A tyrosine on a helix of the target, bacterial large ribosomal subunit protein bL17, was the residue that the starting nanobody surrounded most closely.

Target sequence: MEHHKKFRKFGRTADYRKAFVWNLTRSLLLHGRIKTTATRAKEIRSFAEKMITRAKRDTLANRRLMLEKFDAKTVKKLFSEIAPLYKERPGGYTRILKWGNRKNDAAAVSIIELVK

Starting nanobody: QVQLVESGGGLAKPGGSLRLSCVATGTIAELIEMGWYRQAPGKDRELVAEILNARNAKYADSVKGRFTISRDDAKNAVYLQMSDLKSEDTAVYYCNIEGLIFEGGIADLKSYWGQGTRVTVSS

The two are predicted to dock like this:
């Protein structure tokens, strides 16, 4: 028995934030373009680029890894439609476009989209 | 146009229970995050609970173990089950829903707030 029994992680902000970014990344893959804050767009870009790079190697192991985070429809789209578009590209599958600021809180707004 | 309709507030005795409901009307392409906030008289609005999915919910320390947040995406709804109510839980409770709306061919992440439902806990 582990003596560090209170080692259980509290609902840490970092874990919650990652789940939020995973949700938006799924939406980017499904919709091709998302408008959100500039900070969120940058976080989405990091996850999306890594996932597309991995999906370029279409193996059972890689499909299983993506199924831990995404539904079957999203995984199928990632491997069958999205990743093949970037077969000859080593990176840079997404683009962030500045859109301006929101009126009420002046937060910087950006669009993140799949290239091409 | 999206509107949030809250219900379930009212008067409760200490130790009692209430269940708050919040339903979004209108079309939201994808529901991302839902939550409950509260504002007691003379205080700032504070987070009570928020939820991404059944495995990812976050609670204010003051309500852990007593309140449970849940969501029903088929009904565009978020709920707050409040148990073991205390006088310090007296506040106006507001729901918040963040979702993607299609505008001009772009999925725009929007945040919506309800008008609030009053909860009073007193003897």
């Amino acid at each position: 028995m582990e003596h560090h029994k209170k080692f259980r992680k509290f609902g840490r902000t970092a874990d919650y934030r990652k789940a939020f970014v995973w949700n938006l990344t799924r939406s980017l893959l499904l919709h091709g373009r998302i408008k959100t804050t500039a900070t969120r767009a940058k976080e989405i870009r990091s996850f999306a680029e890594k996932m597309i790079t991995r999906a370029k190697r279409d193996t059972l192991a890689n499909r299983r890894l993506m199924l831990e985070k995404f539904d079957a429809k999203t995984v199928k789209k990632l491997f069958s439609e999205i990743a093949p578009l970037y077969k000859e590209r080593p990176g840079g599958y997404t683009r962030i476009l500045k859109w301006g600021n929101r009126k009420n809180d002046a937060a910087a707004v950006s669009i993140i989209e799949l290239v091409k | 146009q999206v509107q949030l309709v809250e219900s379930g507030g009212g008067l409760a005795k200490p130790g009692g229970s209430l269940r708050l409901s919040c339903v979004a009307t209108g079309t939201i392409a994808e529901l991302i995050e839902m939550g409950w906030y509260r504002q007691a008289p003379g205080k700032d609005r504070e987070l009570v609970a928020e939820i991404l999915n059944a495995r990812n919910a976050k609670y204010a320390d003051s309500v852990k173990g007593r309140f449970t947040i849940s969501r029903d995406d088929a009904k565009n709804a978020v709920y707050l089950q409040m148990s073991d109510l205390k006088s310090e839980d007296t506040a106006v409770y507001y729901c918040n829903i963040e979702g993607l709306i299609f505008e001009g061919g772009i999925a725009d992440l929007k945040s919506y707030w309800g008008q609030g439902t009053r909860v009073t806990v007193s003897s």

Residues are numbered sequentially along each chain, without an antibody numbering scheme. All structures and effects described here came from computational prediction and evaluation of the interface, not from measurement.

That tyrosine, target Y16, met binder E33 from CDR1 and E50, I51, L52 and K58 from CDR2. Nearby, target F20 and L24 offered a hydrophobic surface, while CDR3 paired with the target strand at K35. Each trial was compared with the working design, the best one up to that point.

In trial 1, the CDR2 mutation N56V left predicted binding essentially unchanged. The asparagine had only grazed target Y16 and A19, whereas valine rested against Y16. That added hydrophobic contact apparently counted for little, and the starting sequence remained the working design.

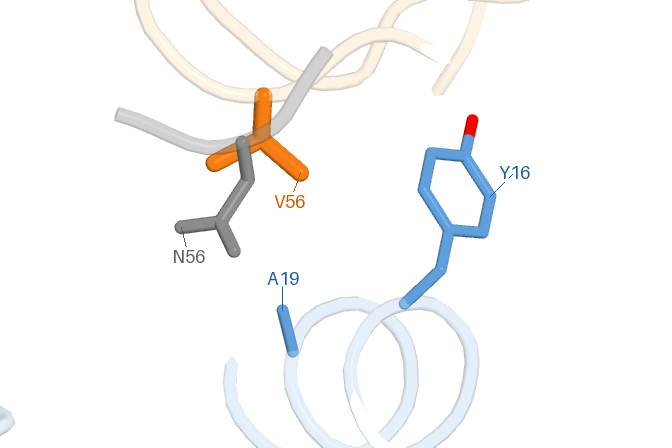
N56V beside target Y16 and A19, with the old side chain gray, the new one orange and target residues blue. Throughout, dashed lines are the polar contacts of just the one model drawn; the description keeps to bonds found in a majority of the models.

Trial 2, F102T in CDR3, was predicted to be harmless. The phenylalanine ring had lain against target H31, which the smaller threonine hardly reached. The ring contact therefore seemed dispensable, but with nothing gained, F102 stayed.

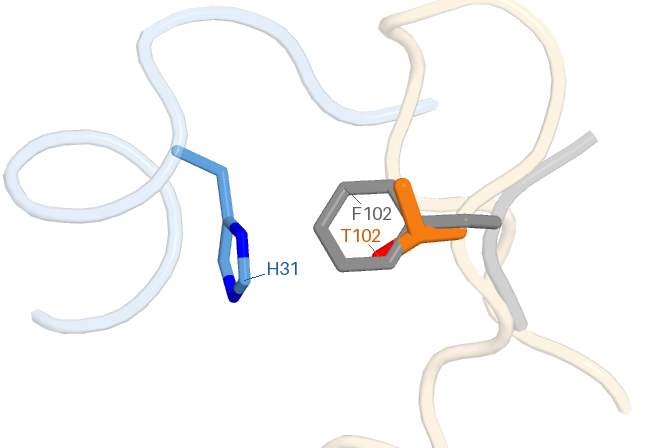
F102T beside target H31.

L52R, the CDR2 mutation of trial 3, was expected to reduce affinity sharply and was discarded. Leucine had sat among target Y16, A19 and F20; with arginine, the complex could not be modelled reliably. A long, charged side chain probably suited this nonpolar patch poorly.

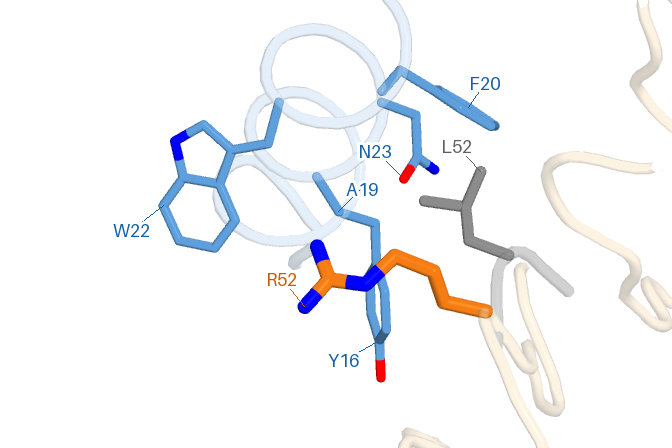
L52R with target Y16, A19, F20, W22 and N23.

Trial 4 tested L52E, which was a far poorer predicted binder and was dropped. Again no dependable binding arrangement emerged in place of the leucine contacts. Since both charges fared badly, the likely problem was the cost of removing water from a charged group against the Y16 and F20 rings.

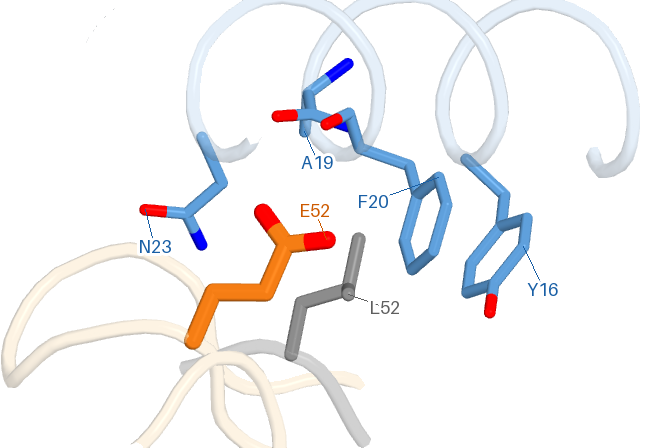
L52E with target Y16, A19, F20 and N23.

With I32E in CDR1, trial 5 was predicted to bind more weakly. Isoleucine had covered target F20 and L24. Glutamate still touched L24 and hydrogen-bonded to target N23 and S27, but left F20, and binder E30 lost its own bond to S27. Other contacts shifted in both directions. The new polar bonds apparently did not repay the lost hydrophobic cover, so I32 was retained.

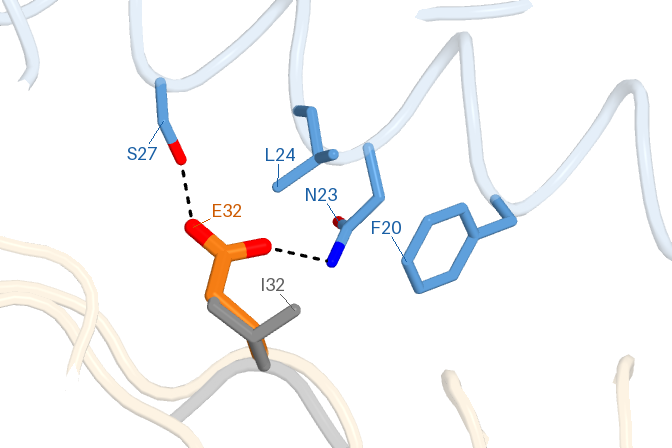
I32E with target F20, N23, L24 and S27.

Trial 6 introduced L109Q in CDR3, and predicted binding was reduced. Leucine had contacted target L24, T36 and R40, with its backbone bonded to that of K35. Glutamine kept that pairing and added hydrogen bonds to T36 and R40, plus a backbone-mediated one to target R102, but no longer reached L24. Nonpolar contact seemed worth more here than extra hydrogen bonds, and the mutation was not kept.

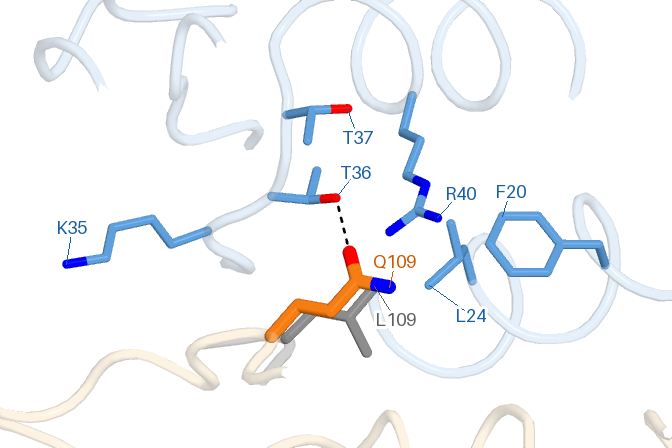
L109Q with target F20, L24, K35, T36, T37 and R40.

In trial 7, N56H in CDR2 was predicted to be neutral and was not adopted. Histidine leaned on target D15, Y16 and A19, a broader footprint than the asparagine's glancing touch. As with valine, more contact brought no evident benefit, suggesting a peripheral position.

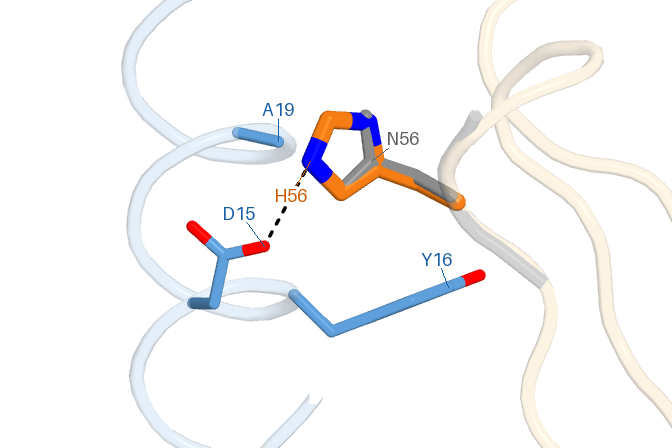
N56H with target D15, Y16 and A19.

Trial 8, L52Y, was predicted to be very harmful, so leucine stayed. The model gave no trustworthy placement of the binder. Tyrosine is uncharged, so charge alone could not explain the losses at this position; the space beside target Y16, A19 and F20 may also have been too tight for a ring.

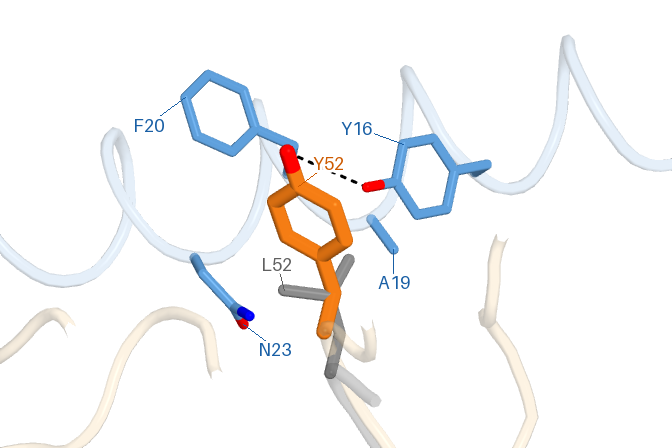
L52Y with target Y16, A19, F20 and N23.

The CDR3 mutation L109Y in trial 9 was expected to enhance affinity and entered the working design. Tyrosine preserved the leucine's contacts with target L24, T36 and R40 and the backbone bond to K35, while extending to F20. Binder I106 also gained contact with target I34. Unlike glutamine, the aromatic ring enlarged the nonpolar contact, plausibly filling the space between the target's helix and strand more completely.

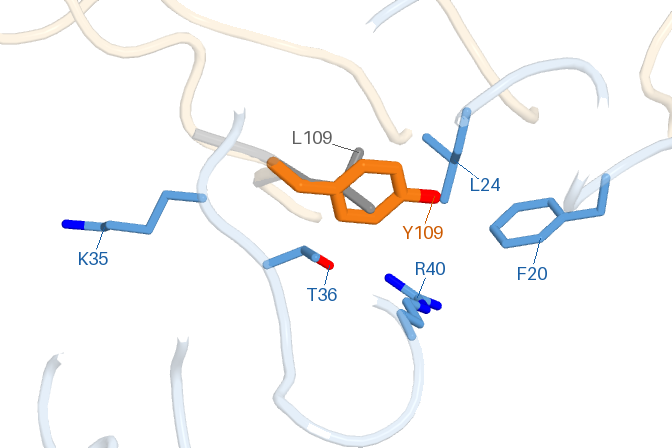
L109Y with target F20, L24, K35, T36 and R40.

Trial 10 made A57G in CDR2, which was predicted to bind far more weakly and was rejected. Alanine had only brushed target Y16, and glycine made no lasting contact. So small a direct loss hardly explained the outcome. Binder E33 also came away from Y16 and F20, hinting that a more flexible CDR2 had unsettled its neighbors.

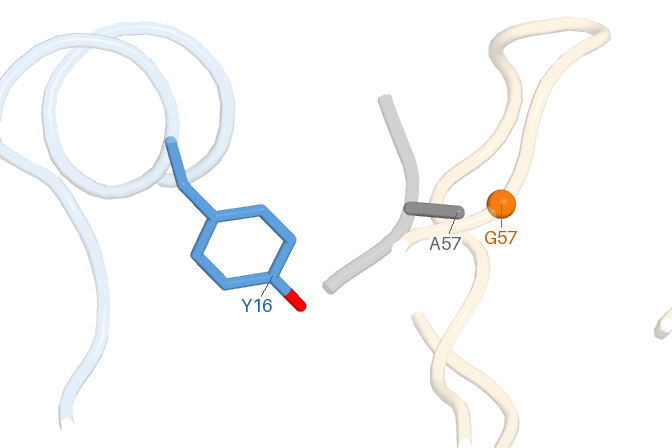
A57G beside target Y16.

Predicted binding fell steeply in trial 11 with D108W in CDR3. Aspartate had formed a salt bridge with target K35; tryptophan still lay against the lysine but could not balance its charge. Binder I106 lost contact with target I34 as well. The ion pair probably mattered, although the added bulk may have contributed, and D108 was retained.

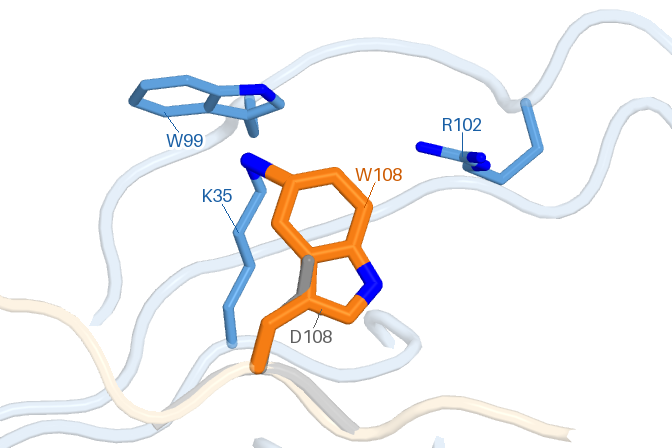
D108W with target K35, W99 and R102.

Trial 12, F102A in CDR3, was expected to leave affinity about the same and was not carried forward. Alanine gave up the ring's contact with target H31. Binder A107 meanwhile gained a backbone hydrogen bond with target R33 and lost contact with I34, so the loop may have compensated. As with threonine, the ring seemed nonessential.

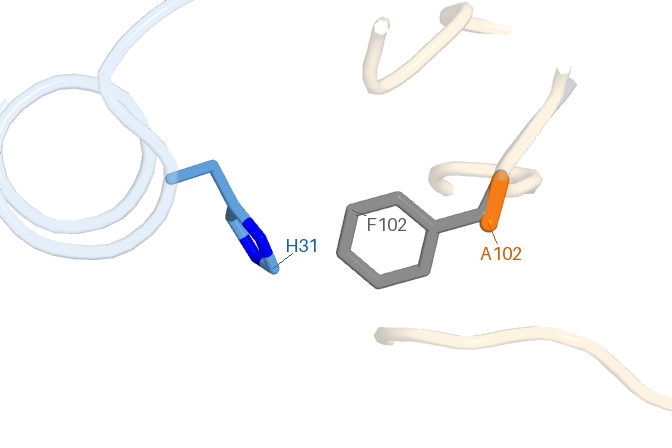
F102A beside target H31.

In trial 13, L100K in CDR3 gave a much poorer predicted binder and was set aside. Leucine had made only marginal contact with target S27 and H31, yet lysine left the binding geometry uncertain. Those light contacts did not explain the loss. One possibility was that a positive charge had been forced toward the nearby nonpolar target residues L24 and I34.

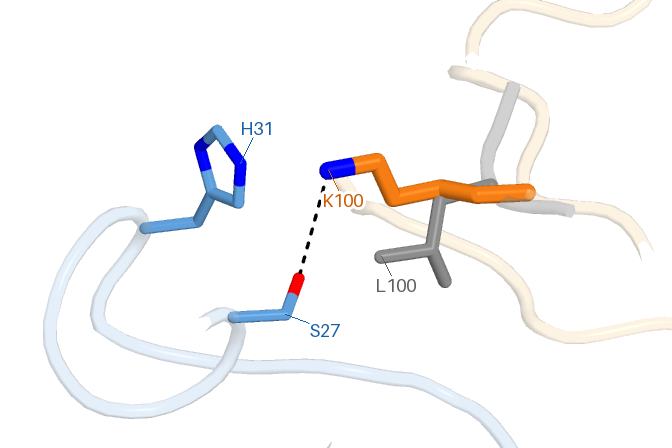
L100K with target S27 and H31.

E98G in CDR3, trial 14, was expected to reduce affinity greatly, and glutamate stayed. Its salt bridge with target R40 in the starting model had faded to a faint contact in the working design. Glycine had no stable contact, and binder E33 lost its packing against target Y16. Removing an acid near a basic surface, or loosening the base of CDR3, could have been responsible; the contacts did not settle which.

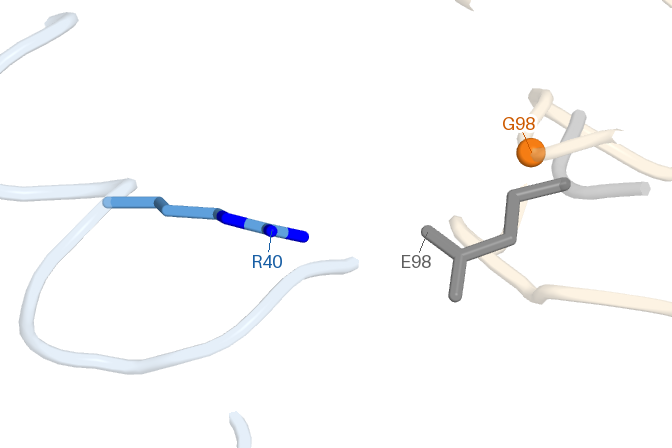
E98G beside target R40.

Trial 15 tried L52I in CDR2, with predicted binding effectively unchanged. Isoleucine met the same target residues as leucine, Y16, A19 and F20, amid small gains and losses elsewhere. Taken with arginine, glutamate and tyrosine, this suggested a need for a medium-sized aliphatic side chain. The working design kept leucine.

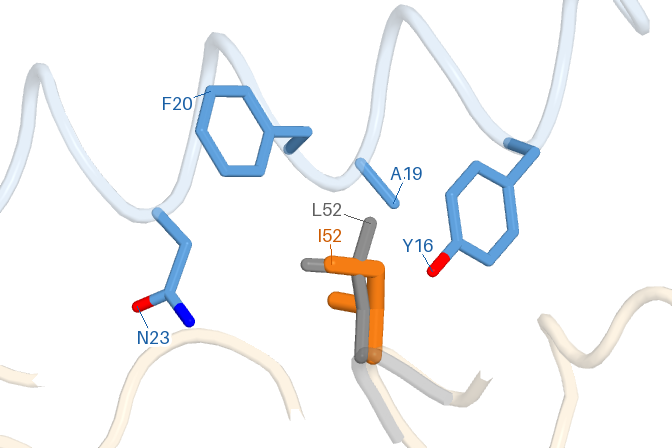
L52I with target Y16, A19, F20 and N23.

A107P in CDR3 was predicted to be helpful in trial 16 and joined L109Y in the working design. Like alanine, proline touched target H31 and I34 and held a backbone bond with K35, presumably through its carbonyl. Its ring may have stiffened the loop in a shape suited to strand pairing.

The wider interface shifted too. Binder framework residues Y37 and R45 met target F7, and binder E50 moved from target Y16 to F10. Binder E33 lost its packing with Y16, and E30 its hydrogen bond to H31. The gain could therefore not be assigned to local contacts alone.

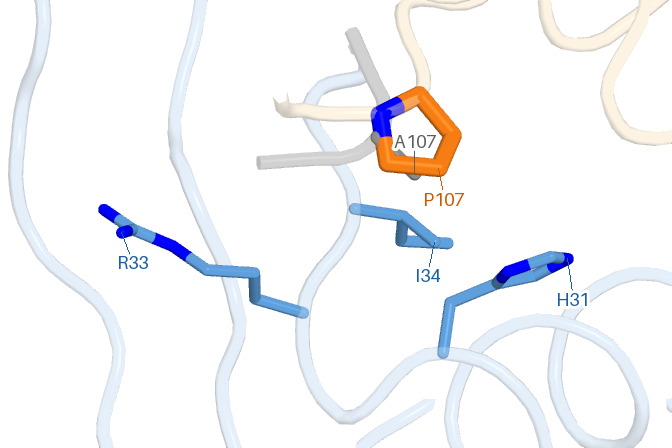
A107P with target H31, R33 and I34.

Trial 17, F102L in CDR3, was predicted to bind more weakly and was not kept. Phenylalanine by then only skimmed target H31, and leucine made no persistent contact. The contacts offered little explanation, especially as threonine and alanine had been tolerated, though both were tested before A107P.

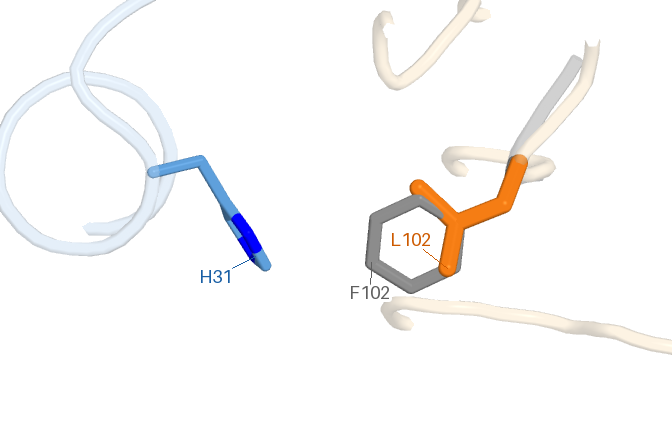
F102L beside target H31.

In trial 18, L100F in CDR3 improved predicted binding and was carried forward. Leucine had by this stage settled against target L24 and I34; phenylalanine kept both and also reached S27. Binder E30 regained its hydrogen bond to target H31 but lost its salt bridge with R26. The larger ring probably filled this mostly nonpolar recess better, consistent with the poor result for lysine.

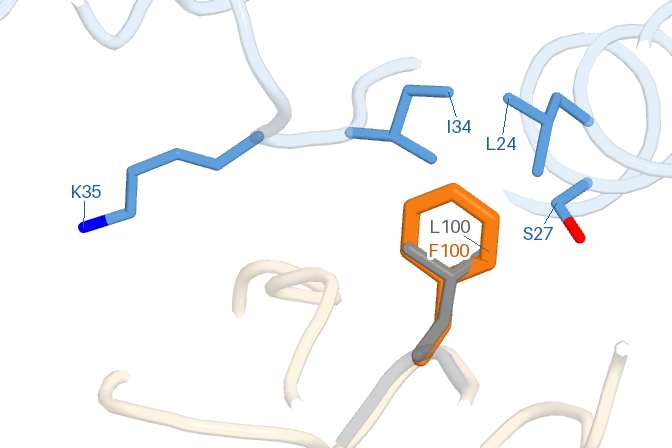
L100F with target L24, S27, I34 and K35.

Trial 19 repeated L52E on the updated working design; it was again expected to reduce affinity severely and was discarded. Leucine had still contacted target Y16, A19 and F20, and glutamate again yielded no credible complex. The CDR3 changes evidently had not made a charge acceptable there.

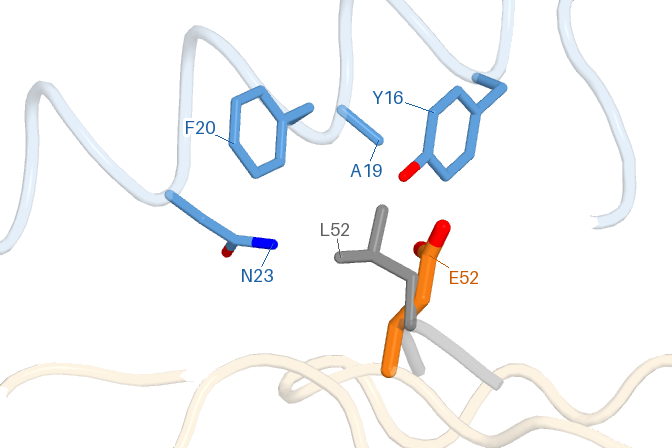
L52E in the updated design, with target Y16, A19, F20 and N23.

The best design overall carried L100F, A107P and L109Y. It was a far better predicted binder than the start, and its interface was modelled with confidence.

Final nanobody: QVQLVESGGGLAKPGGSLRLSCVATGTIAELIEMGWYRQAPGKDRELVAEILNARNAKYADSVKGRFTISRDDAKNAVYLQMSDLKSEDTAVYYCNIEGFIFEGGIPDYKSYWGQGTRVTVSS

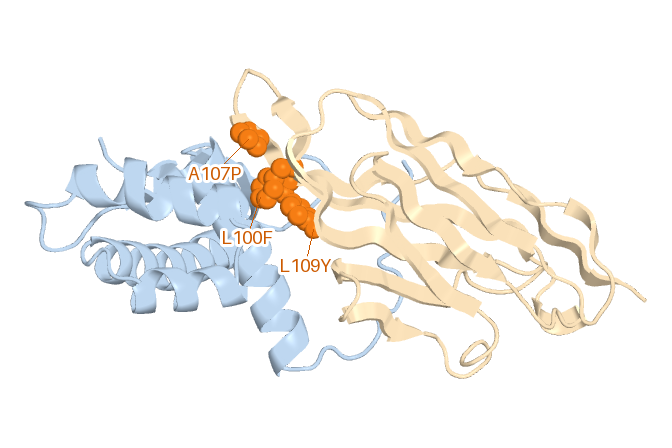
The whole final complex, with the target pale blue, the binder pale orange and side chains that differ from the start as orange spheres.

For this target, the predictions favored hydrophobic cover along the helix and the adjoining strand. That meant leucine or isoleucine at binder position 52 against target Y16, A19 and F20, isoleucine at 32 against F20 and L24, and aromatic rings at 100 and 109 around L24. Proline at 107 suited the backbone pairing with target K35.

Acidic binder residues complemented the basic surroundings. In the final model, D108 paired with target K35 and R102, and E98 with K9. Binder E33 and E50 also formed salt bridges, and framework residues covered target F7 and F10, though those binder positions were never varied. Position 56 was permissive, and 102 tolerated small residues but gained from none of the substitutions.

The predictions argued against charges at binder 32, 52 or 100, tyrosine at 52, glycine at 57 or 98, replacing the acid at 108 with a bulky ring, and trading hydrophobic contact for hydrogen bonds at 32 or 109.